# Shaping a nanobody against ComEA

The target is competence protein ComEA from Piscirickettsiaceae, or possibly one domain of it. The site is a largely helical patch with an adjoining loop, and the binder is a 126-residue nanobody. All structures and outcomes here come from computation, so "better" and "worse" describe predictions, never measured affinities.

Target sequence: MSLVTLLSLVSFSSFAGSVNVNTASVEDIASSLSGIGPSKAQAIYDYCRANKCKKAEDLLAIKGIGEKTLEKIKGDLIFSAKK

Starting nanobody: QVQLVESGGGLVQAGDSLRLSCAASGRTENFGIMGWFRQALGKEREFVAVIDWIIDRTYYTDSVKGRFTISRDNAKNTVYLQMNSLKPEDTAVYYCARARFYYADPSDLDKDDYYWGQGTQVTVSS

A model of the two together, with the target as the first chain:
């Protein structure tokens, strides 16, 4: 097993599940989601703590998160364990 | 569709109090930035007070701090503006507003980001 193979697996896993918006900090949300600055990250944090976000489309309630932004970040979102 | 029903405006003397109410109806579940703007004759509509009930935070324009209090009745989806120590400068049409979108700092929401009520006149004579 080469180091390249190991790095590929790690990168793919990190890409597929970067941040749980229901449990992560504001800082982690901002750093994990492309195009999401501190103000939008704070809004995501507050909204999802109160409303328990379940799908990417739930974030459309937040100013500045439209369909294009959602497409960009959708693959990095986890809503996870609160089924 | 959000509907906003305002009440409580009128003509009063300087120093008097008024309480405005705004009941919201329709499907806007899970967030609440709601409050009041006002528009004096010949001026642009200006922010007065809003409440973010997700985080229980209130925001006021400087000229009303200490005199006006915004509050919410969670059970009735209604916000109130208690206006004390009214001044002639408070004379305006007061508009109930409810945000279309959630945001961390409501002062960054544009006028197009709100649903608006019809407005209620408040007139304070000296």
């Amino acid at each position: 097993m080469s180091l390249v193979t190991l790095l590929s697996l790690v990168s793919f896993s990190s890409f597929a599940g970067s941040v749980n918006v229901n449990t992560a900090s504001v800082e982690d949300i901002a750093s994990s989601l492309s195009g999401i600055g501190p103000s939008k990250a704070q809004a995501i944090y507050d909204y999802c703590r109160a409303n328990k976000c379940k799908k990417a489309e739930d974030l459309l309630a937040i100013k500045g998160i439209g369909e294009k932004t959602l497409e960009k970040i959708k693959g990095d979102l986890i809503f996870s364990a609160k089924k | 569709q959000v509907q906003l029903v305002e009440s409580g405006g009128g003509l009063v003397q300087a120093g008097d109090s008024l309480r405005l109410s705004c009941a919201a109806s329709g499907r806007t579940e899970n967030f609440g930035i709601m409050g009041w703007f006002r528009q004096a004759l010949g001026k642009e509509r200006e922010f007065v007070a809003v409440i973010d009930w997700i985080i229980d935070r209130t925001y006021y324009t400087d000229s009303v701090k200490g005199r006006f209090t915004i509050s919410r009745d969670n059970a009735k989806n209604t916000v109130y503006l208690q206006m004390n120590s009214l001044k002639p400068e408070d004379t305006a049409v007061y508009y109930c507003a409810r945000a279309r979108f959630y945001y961390a700092d409501p002062s960054d929401l544009d006028k197009d980001d709100y649903y608006w009520g019809q407005g209620t006149q408040v007139t304070v004579s000296s």

Numbering runs sequentially along each chain, without an antibody numbering scheme. The target's helices contribute S39, Q42, A43, D46, Y47, A50, N51, L60 and A61, and its loop adds I62 and K63.

At the start, the binder's F31 in CDR1 rests on target Y47 and A61. In CDR2, I54 and I55 meet target D46, with I54 also reaching A50. CDR3 supplies the rest through F101, Y102, Y103, A104, D108 and D113. Mutations are always in the binder, and each design is built on the current lead, the best design so far, initially the starting nanobody.

## The CDR3 aromatics and their neighbors

In terms of binding ComEA, N30→S + Y102→I + Y103→R presumably makes the binder inferior to the current lead. Binder Y102 lies against target A43, D46 and Y47, and its backbone hydrogen-bonds to those of A61 and K63. Y103 covers target S39 and K63, while N30 only grazes N51. The mutant cannot be placed reliably. Isoleucine lacks the broad ring, and arginine brings positive charge near a lysine, so either could be responsible.

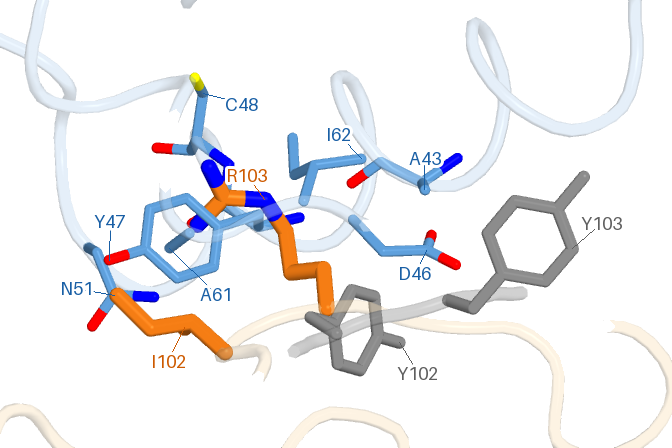
Y102→I and Y103→R overlaid on the earlier pose near A43, D46, Y47 and A61, with old side chains gray, new ones orange and target residues blue. Here and below, any dashes link polar atoms that lie close in one sampled model; the text counts only contacts that most of the models share.

With I55→N + A104→Y + L109→Y, the predicted interaction is undermined. Asparagine at 55 keeps little of isoleucine's contact with target D46. Tyrosine at 104 reaches target S39 as well as Q42, but tyrosine at 109 loses leucine's faint touch on K63. The backbone hydrogen bond from binder D108 to K63 also disappears. Extra contact in one place need not improve the whole interface.

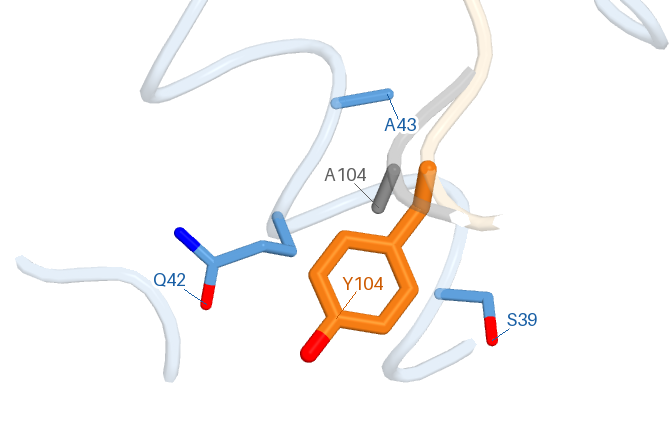
A104→Y beside target S39, Q42 and A43.

The effect of N30→Y + I55→S + F101→G on predicted target engagement is a large reduction. Binder F101 normally spreads across target A61, I62 and K63. Glycine removes that ring and loosens the backbone, while serine shortens the side chain facing D46. No dependable complex emerges, so blaming these losses, or the added bulk at 30, remains an inference.

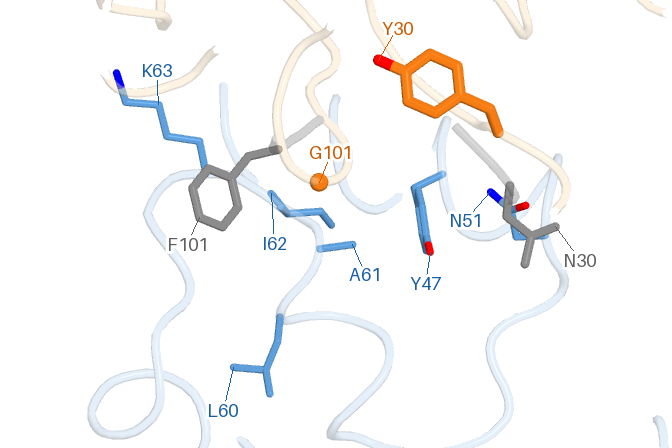
F101→G and N30→Y overlaid on the earlier pose, with target Y47, N51, A61, I62 and K63.

Relative to the current lead, F31→Y + Y102→S + Y103→G seems to strongly disfavor complex formation. Position 31 gains only a hydroxyl near target Y47 and A61, but CDR3 gives up both tyrosine rings. The binding arrangement becomes uncertain, plausibly because serine and glycine leave the surface from S39 to Y47 poorly covered.

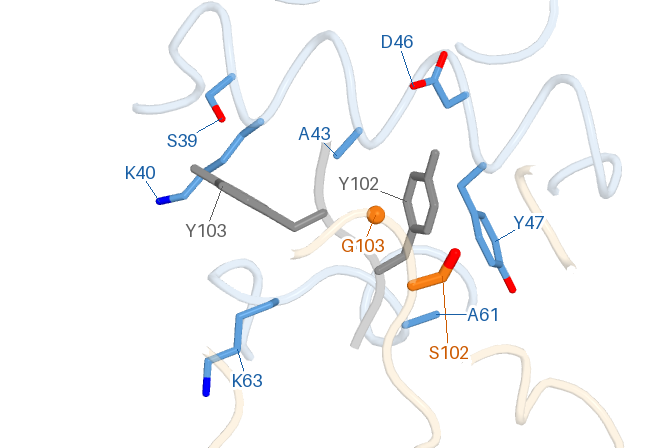
Y102→S and Y103→G with target S39, A43, D46, Y47 and K63.

## Around the target's A61 and K63

F31→L + D110→Y presumably leaves the binder inferior to the current lead. Leucine replaces the flat ring on target Y47 and A61 with a branched side chain. Tyrosine removes a negative charge that only brushes target K63 but could still attract it. With no trustworthy model of the complex, the two effects cannot be separated.

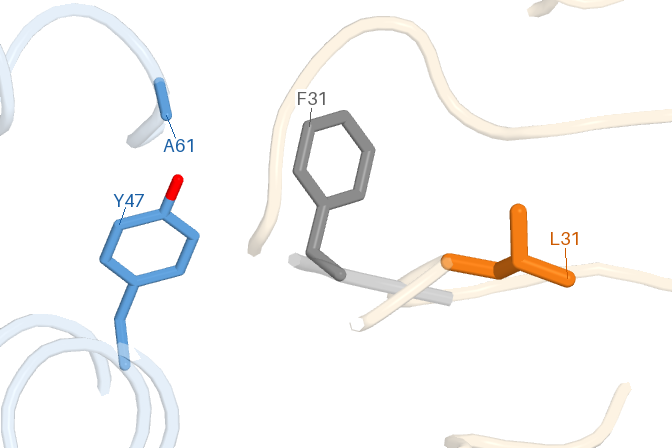
F31→L beside target Y47 and A61.

Under F101→M + A104→H + D110→E, the modelled interaction is severely undermined, and its geometry is unresolved. Methionine is hydrophobic, but may not reproduce the rigid face that phenylalanine presents to target A61, I62 and K63. Histidine adds bulk against target Q42. Glutamate preserves the charge at 110 and is chemically the mildest change.

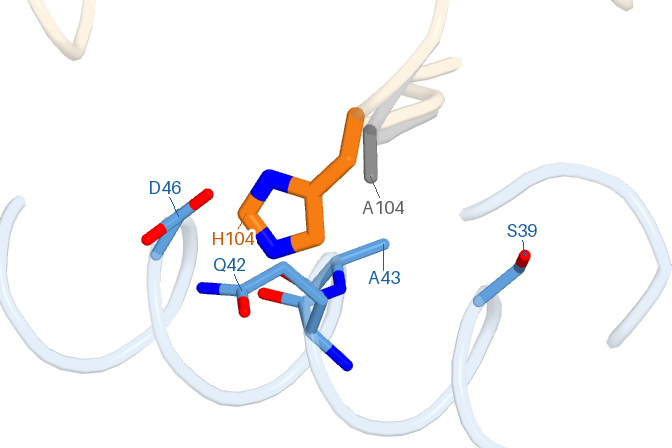
A104→H overlaid on the earlier pose near target S39, Q42, A43 and D46.

For R100→E + Y102→F + L109→V, predicted engagement falls far below that of the current lead. Binder R100 has no lasting contact with the target, and L109 only skims K63. Phenylalanine keeps the ring at 102, yet the binder finds no convincing position. The missing hydroxyl may matter, but so may the charge reversal at 100 or the shorter side chain at 109.

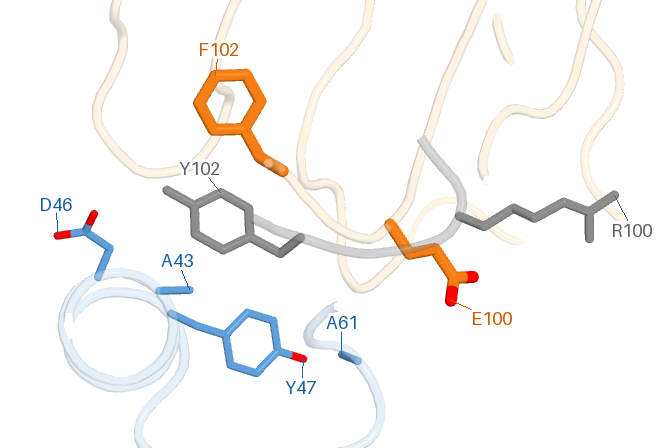
Y102→F and R100→E overlaid on the earlier pose, with target A43, D46, Y47 and A61.

A104→G + L109→R + D113→E appears to disfavor complex formation. Glycine removes the methyl group that meets target Q42. Arginine puts a positive charge near target K63, and glutamate lengthens the side chain that forms a salt bridge with that lysine. Each could disturb the fit, but the model is too uncertain to show which does.

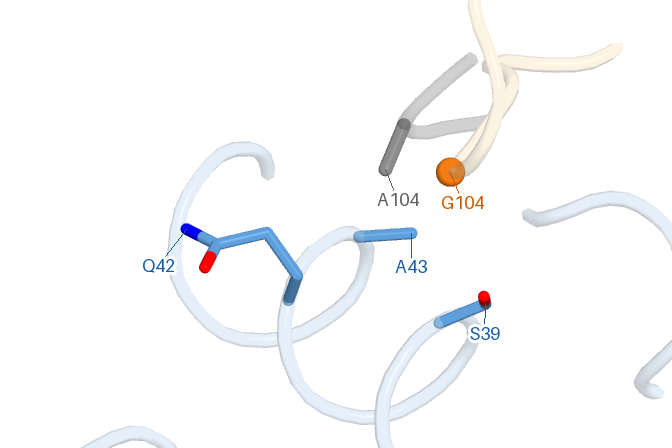
A104→G beside target S39, Q42 and A43.

## Binder position 103 and the surrounding loops

As a ligand for ComEA, the design with E29→F + R100→K + Y103→S is presumably superior to the current lead. Positions 29 and 100 make no persistent target contact before or after. Serine at 103 trades tyrosine's contact with target S39 and K63 for a light touch on A43 and K63. Binder Y102 gains a hydrogen bond to target D46, while D108 loses its bond to K63.

A smaller neighbor may let Y102 settle more favorably, though no mutation is tested alone. All three carry forward into the new lead.

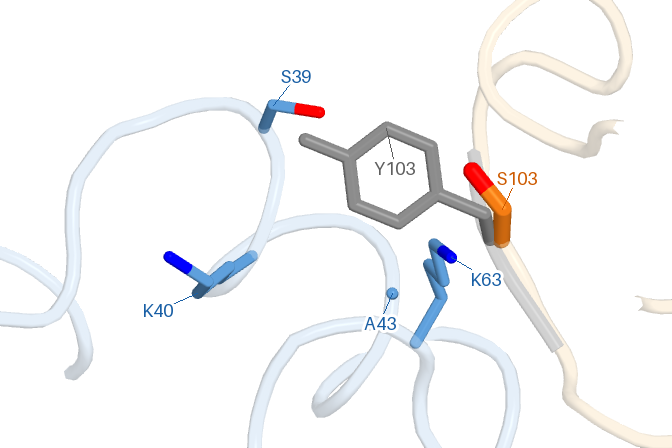
Y103→S with target S39, K40, A43 and K63.

Due to S103→R + D108→T, the computed interaction is greatly weakened, and no reliable binding mode remains. Both original residues sit lightly against target K63, with S103 also near A43 and D108 near S39. Adding a positive charge and removing a negative one plausibly makes this part of CDR3 less welcoming to the lysine.

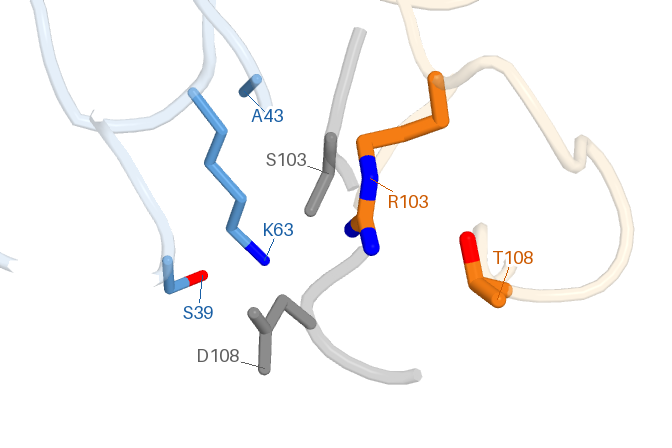
S103→R and D108→T near target S39, A43 and K63.

The effect of N30→L + F31→M + Y102→S is a steep drop in predicted engagement. In the current lead, binder N30 hydrogen-bonds to target Y47, and F31 no longer keeps a regular contact. Leucine has no side-chain group for such a bond. Serine at 102 gives up the ring over target A43, D46 and Y47 and probably cannot reach D46 as tyrosine does. The mutant's placement is unresolved.

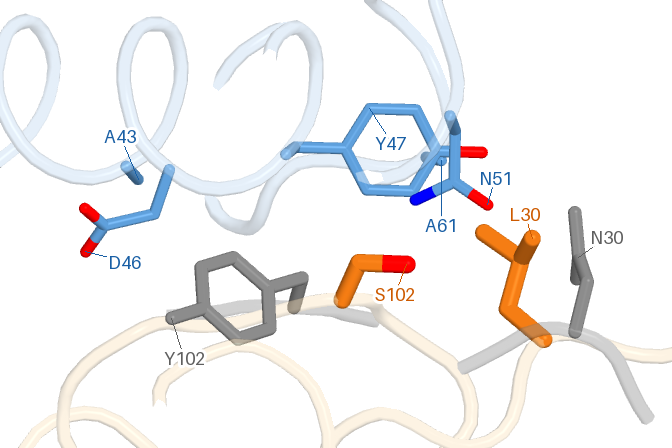
Y102→S and N30→L overlaid on the earlier pose near target A43, D46, Y47, N51 and A61.

Relative to the current lead, D52→N + D56→G seems to favor complex formation. Neither CDR2 position holds onto the target before or after, and binder A104 even loses a contact with target A43, so contacts do not explain the gain. Removing negative charge from the loop that faces target D46 might reduce repulsion, or glycine might relax that loop. Both mutations join the lead.

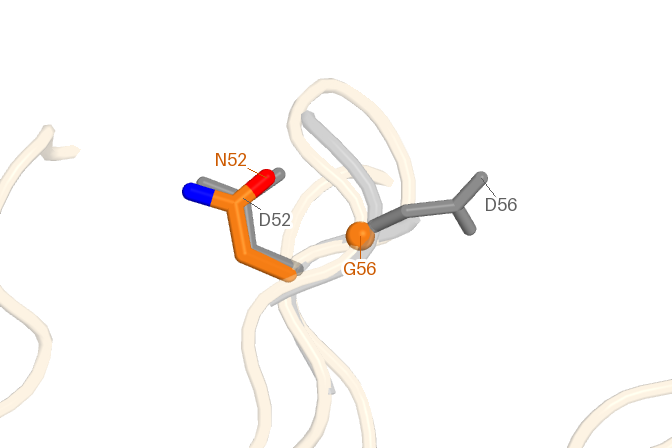
D52→N and D56→G, with no target residue close enough to be drawn.

## The helix face at Q42 and D46, and the adjoining loop

A104→D + L109→I presumably makes the binder far inferior to the current lead. Binder A104 sits against target Q42, and L109 now rests on K63. Aspartate introduces negative charge near target D46, while isoleucine moves the branch point of the side chain beside the lysine. Repulsion and altered shape are both plausible causes, but no credible complex is available to check.

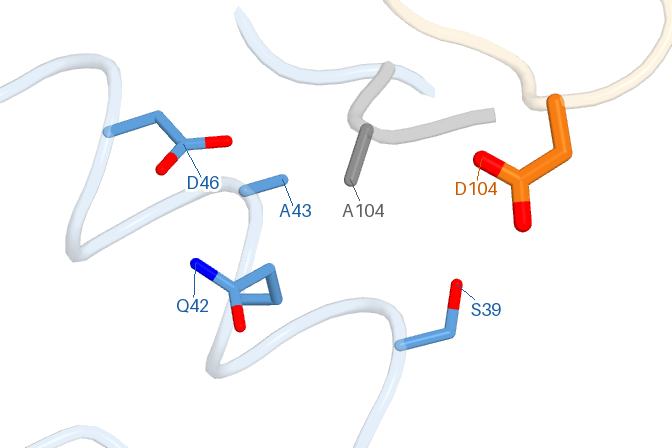
A104→D overlaid on the earlier pose near target S39, Q42, A43 and D46.

With F31→P + I55→T, the predicted interaction is essentially undisturbed, and the lead stays as it is. Position 31 is disengaged with either side chain. Threonine at 55 only brushes target D46, where isoleucine makes fuller contact. This suggests that neither the ring at 31 nor close contact from 55 is essential in this background.

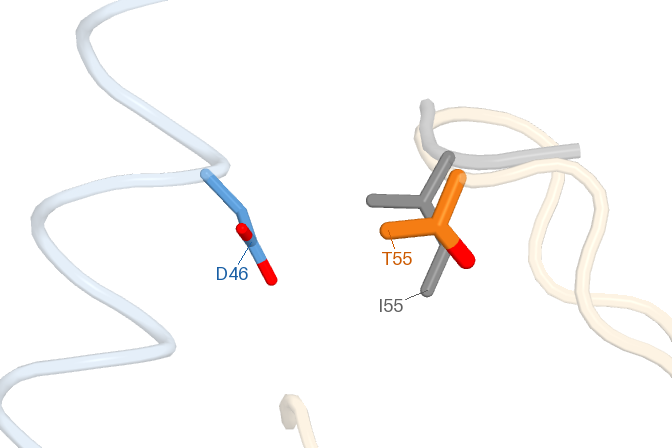
I55→T beside target D46.

For A104→H + D108→W + L109→W, modelled engagement is sharply reduced. Histidine keeps the contact with target Q42 and adds a hydrogen bond to D46. However, neither tryptophan engages the target, whereas D108 grazed S39 and K63 and L109 lay against K63. Binder D113 also stops nestling against K63. The new bond apparently cannot offset the disruption around the lysine.

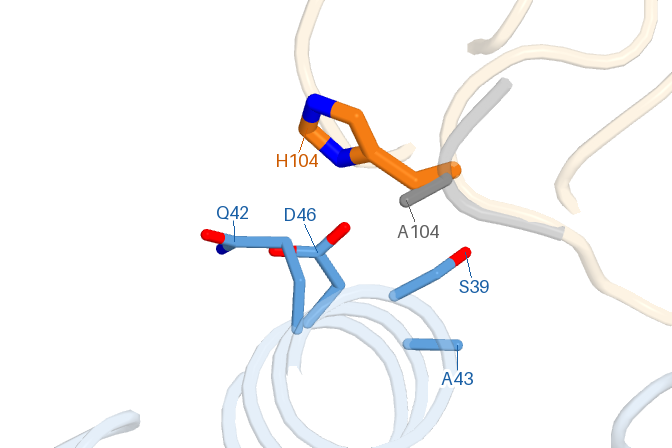
A104→H with target S39, Q42, A43 and D46.

F29→E + S103→T seems to leave complex formation about as favorable as in the current lead, which is retained. Position 29 returns to its starting residue and still makes no stable contact. Threonine, small and hydroxyl-bearing like serine, lightly touches target K63 and also A43. The result suggests that F29 contributes little to the earlier gain.

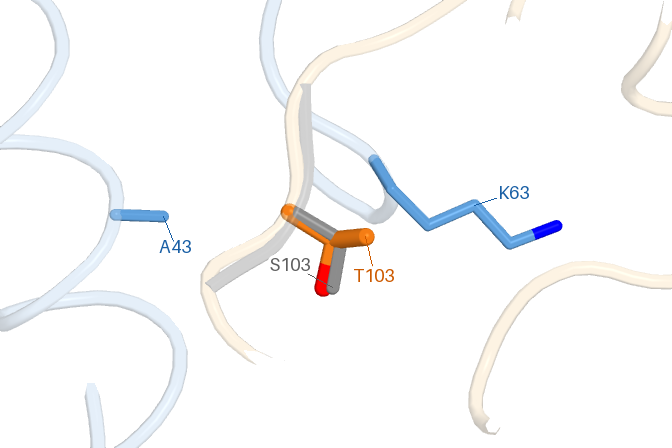
S103→T beside target A43 and K63.

In binding terms, Y102→N + S103→D presumably leaves the binder far behind the current lead. Asparagine can form hydrogen bonds, but lacks tyrosine's reach and its broad surface against target A43, D46 and Y47. Aspartate at 103 might attract target K63, yet any such benefit is insufficient. The complex is again poorly defined.

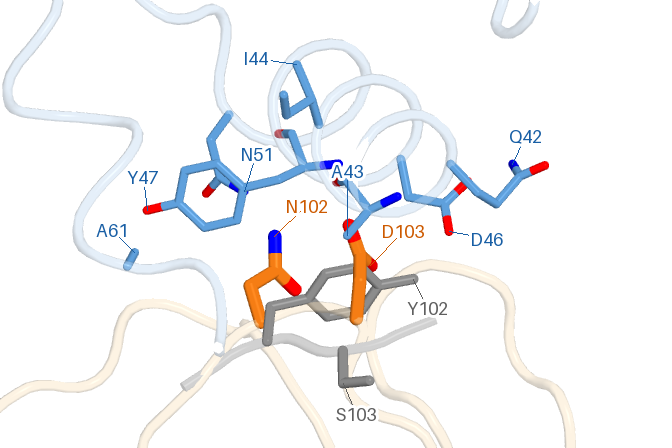
Y102→N and S103→D overlaid on the earlier pose near target Q42, A43, D46, Y47 and A61.

Due to F101→Y + A104→L, the interaction is predicted to weaken. Tyrosine at 101 still meets target A61 and K63 but loses I62. Leucine at 104 contacts target Q42 just as alanine does, gaining no partner for its extra size. The hydroxyl may shift the ring away from I62, although leucine could share the blame.

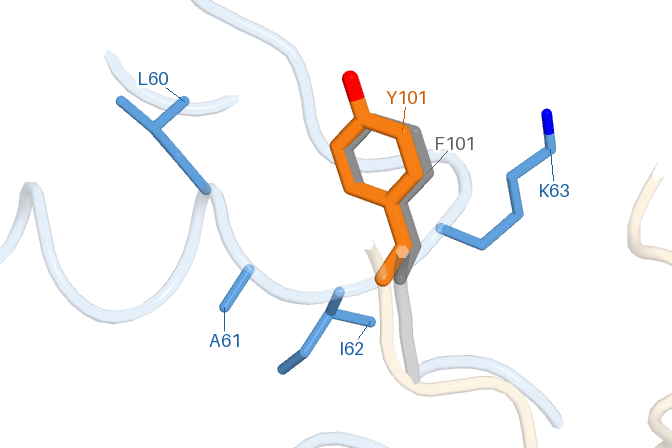
F101→Y with target L60, A61, I62 and K63.

## The whole interface

The best design overall carries E29→F + D52→N + D56→G + R100→K + Y103→S. It is predicted to be far better than the starting nanobody, with moderate confidence in the modelled interface.

Final nanobody: QVQLVESGGGLVQAGDSLRLSCAASGRTFNFGIMGWFRQALGKEREFVAVINWIIGRTYYTDSVKGRFTISRDNAKNTVYLQMNSLKPEDTAVYYCARAKFYSADPSDLDKDDYYWGQGTQVTVSS

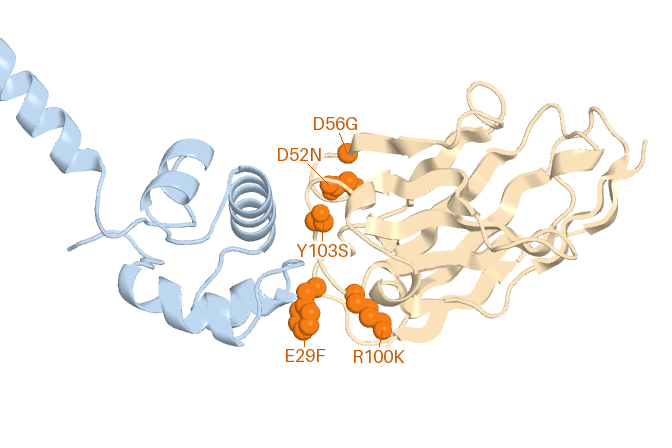
The final complex, with the target pale blue, the binder pale orange and side chains that differ from the start as orange spheres.

The predictions favor an interface built on binder F101 and Y102. Phenylalanine at 101 supplies a nonpolar ring over target A61, I62 and K63. Tyrosine at 102 covers target A43, D46 and Y47, hydrogen-bonds to D46, and pairs its backbone with A61 and K63. Every design that replaces either residue fares worse, although always alongside other mutations.

Next to this pair, the predictions favor small side chains: serine or threonine at 103, and alanine at 104 against target Q42. Target K63 is best served by leucine at 109 and a salt bridge from aspartate at 113. In CDR2, I54 lies on target D46, Y47 and A50, isoleucine or threonine suits 55, and the uncharged pair N52 and G56 is preferred. Positions 29 and 31 appear tolerant in the final background.

The predictions advise against losing either central ring, placing arginine near target K63, putting bulk or negative charge at 104, and crowding 108 and 109 with large aromatics.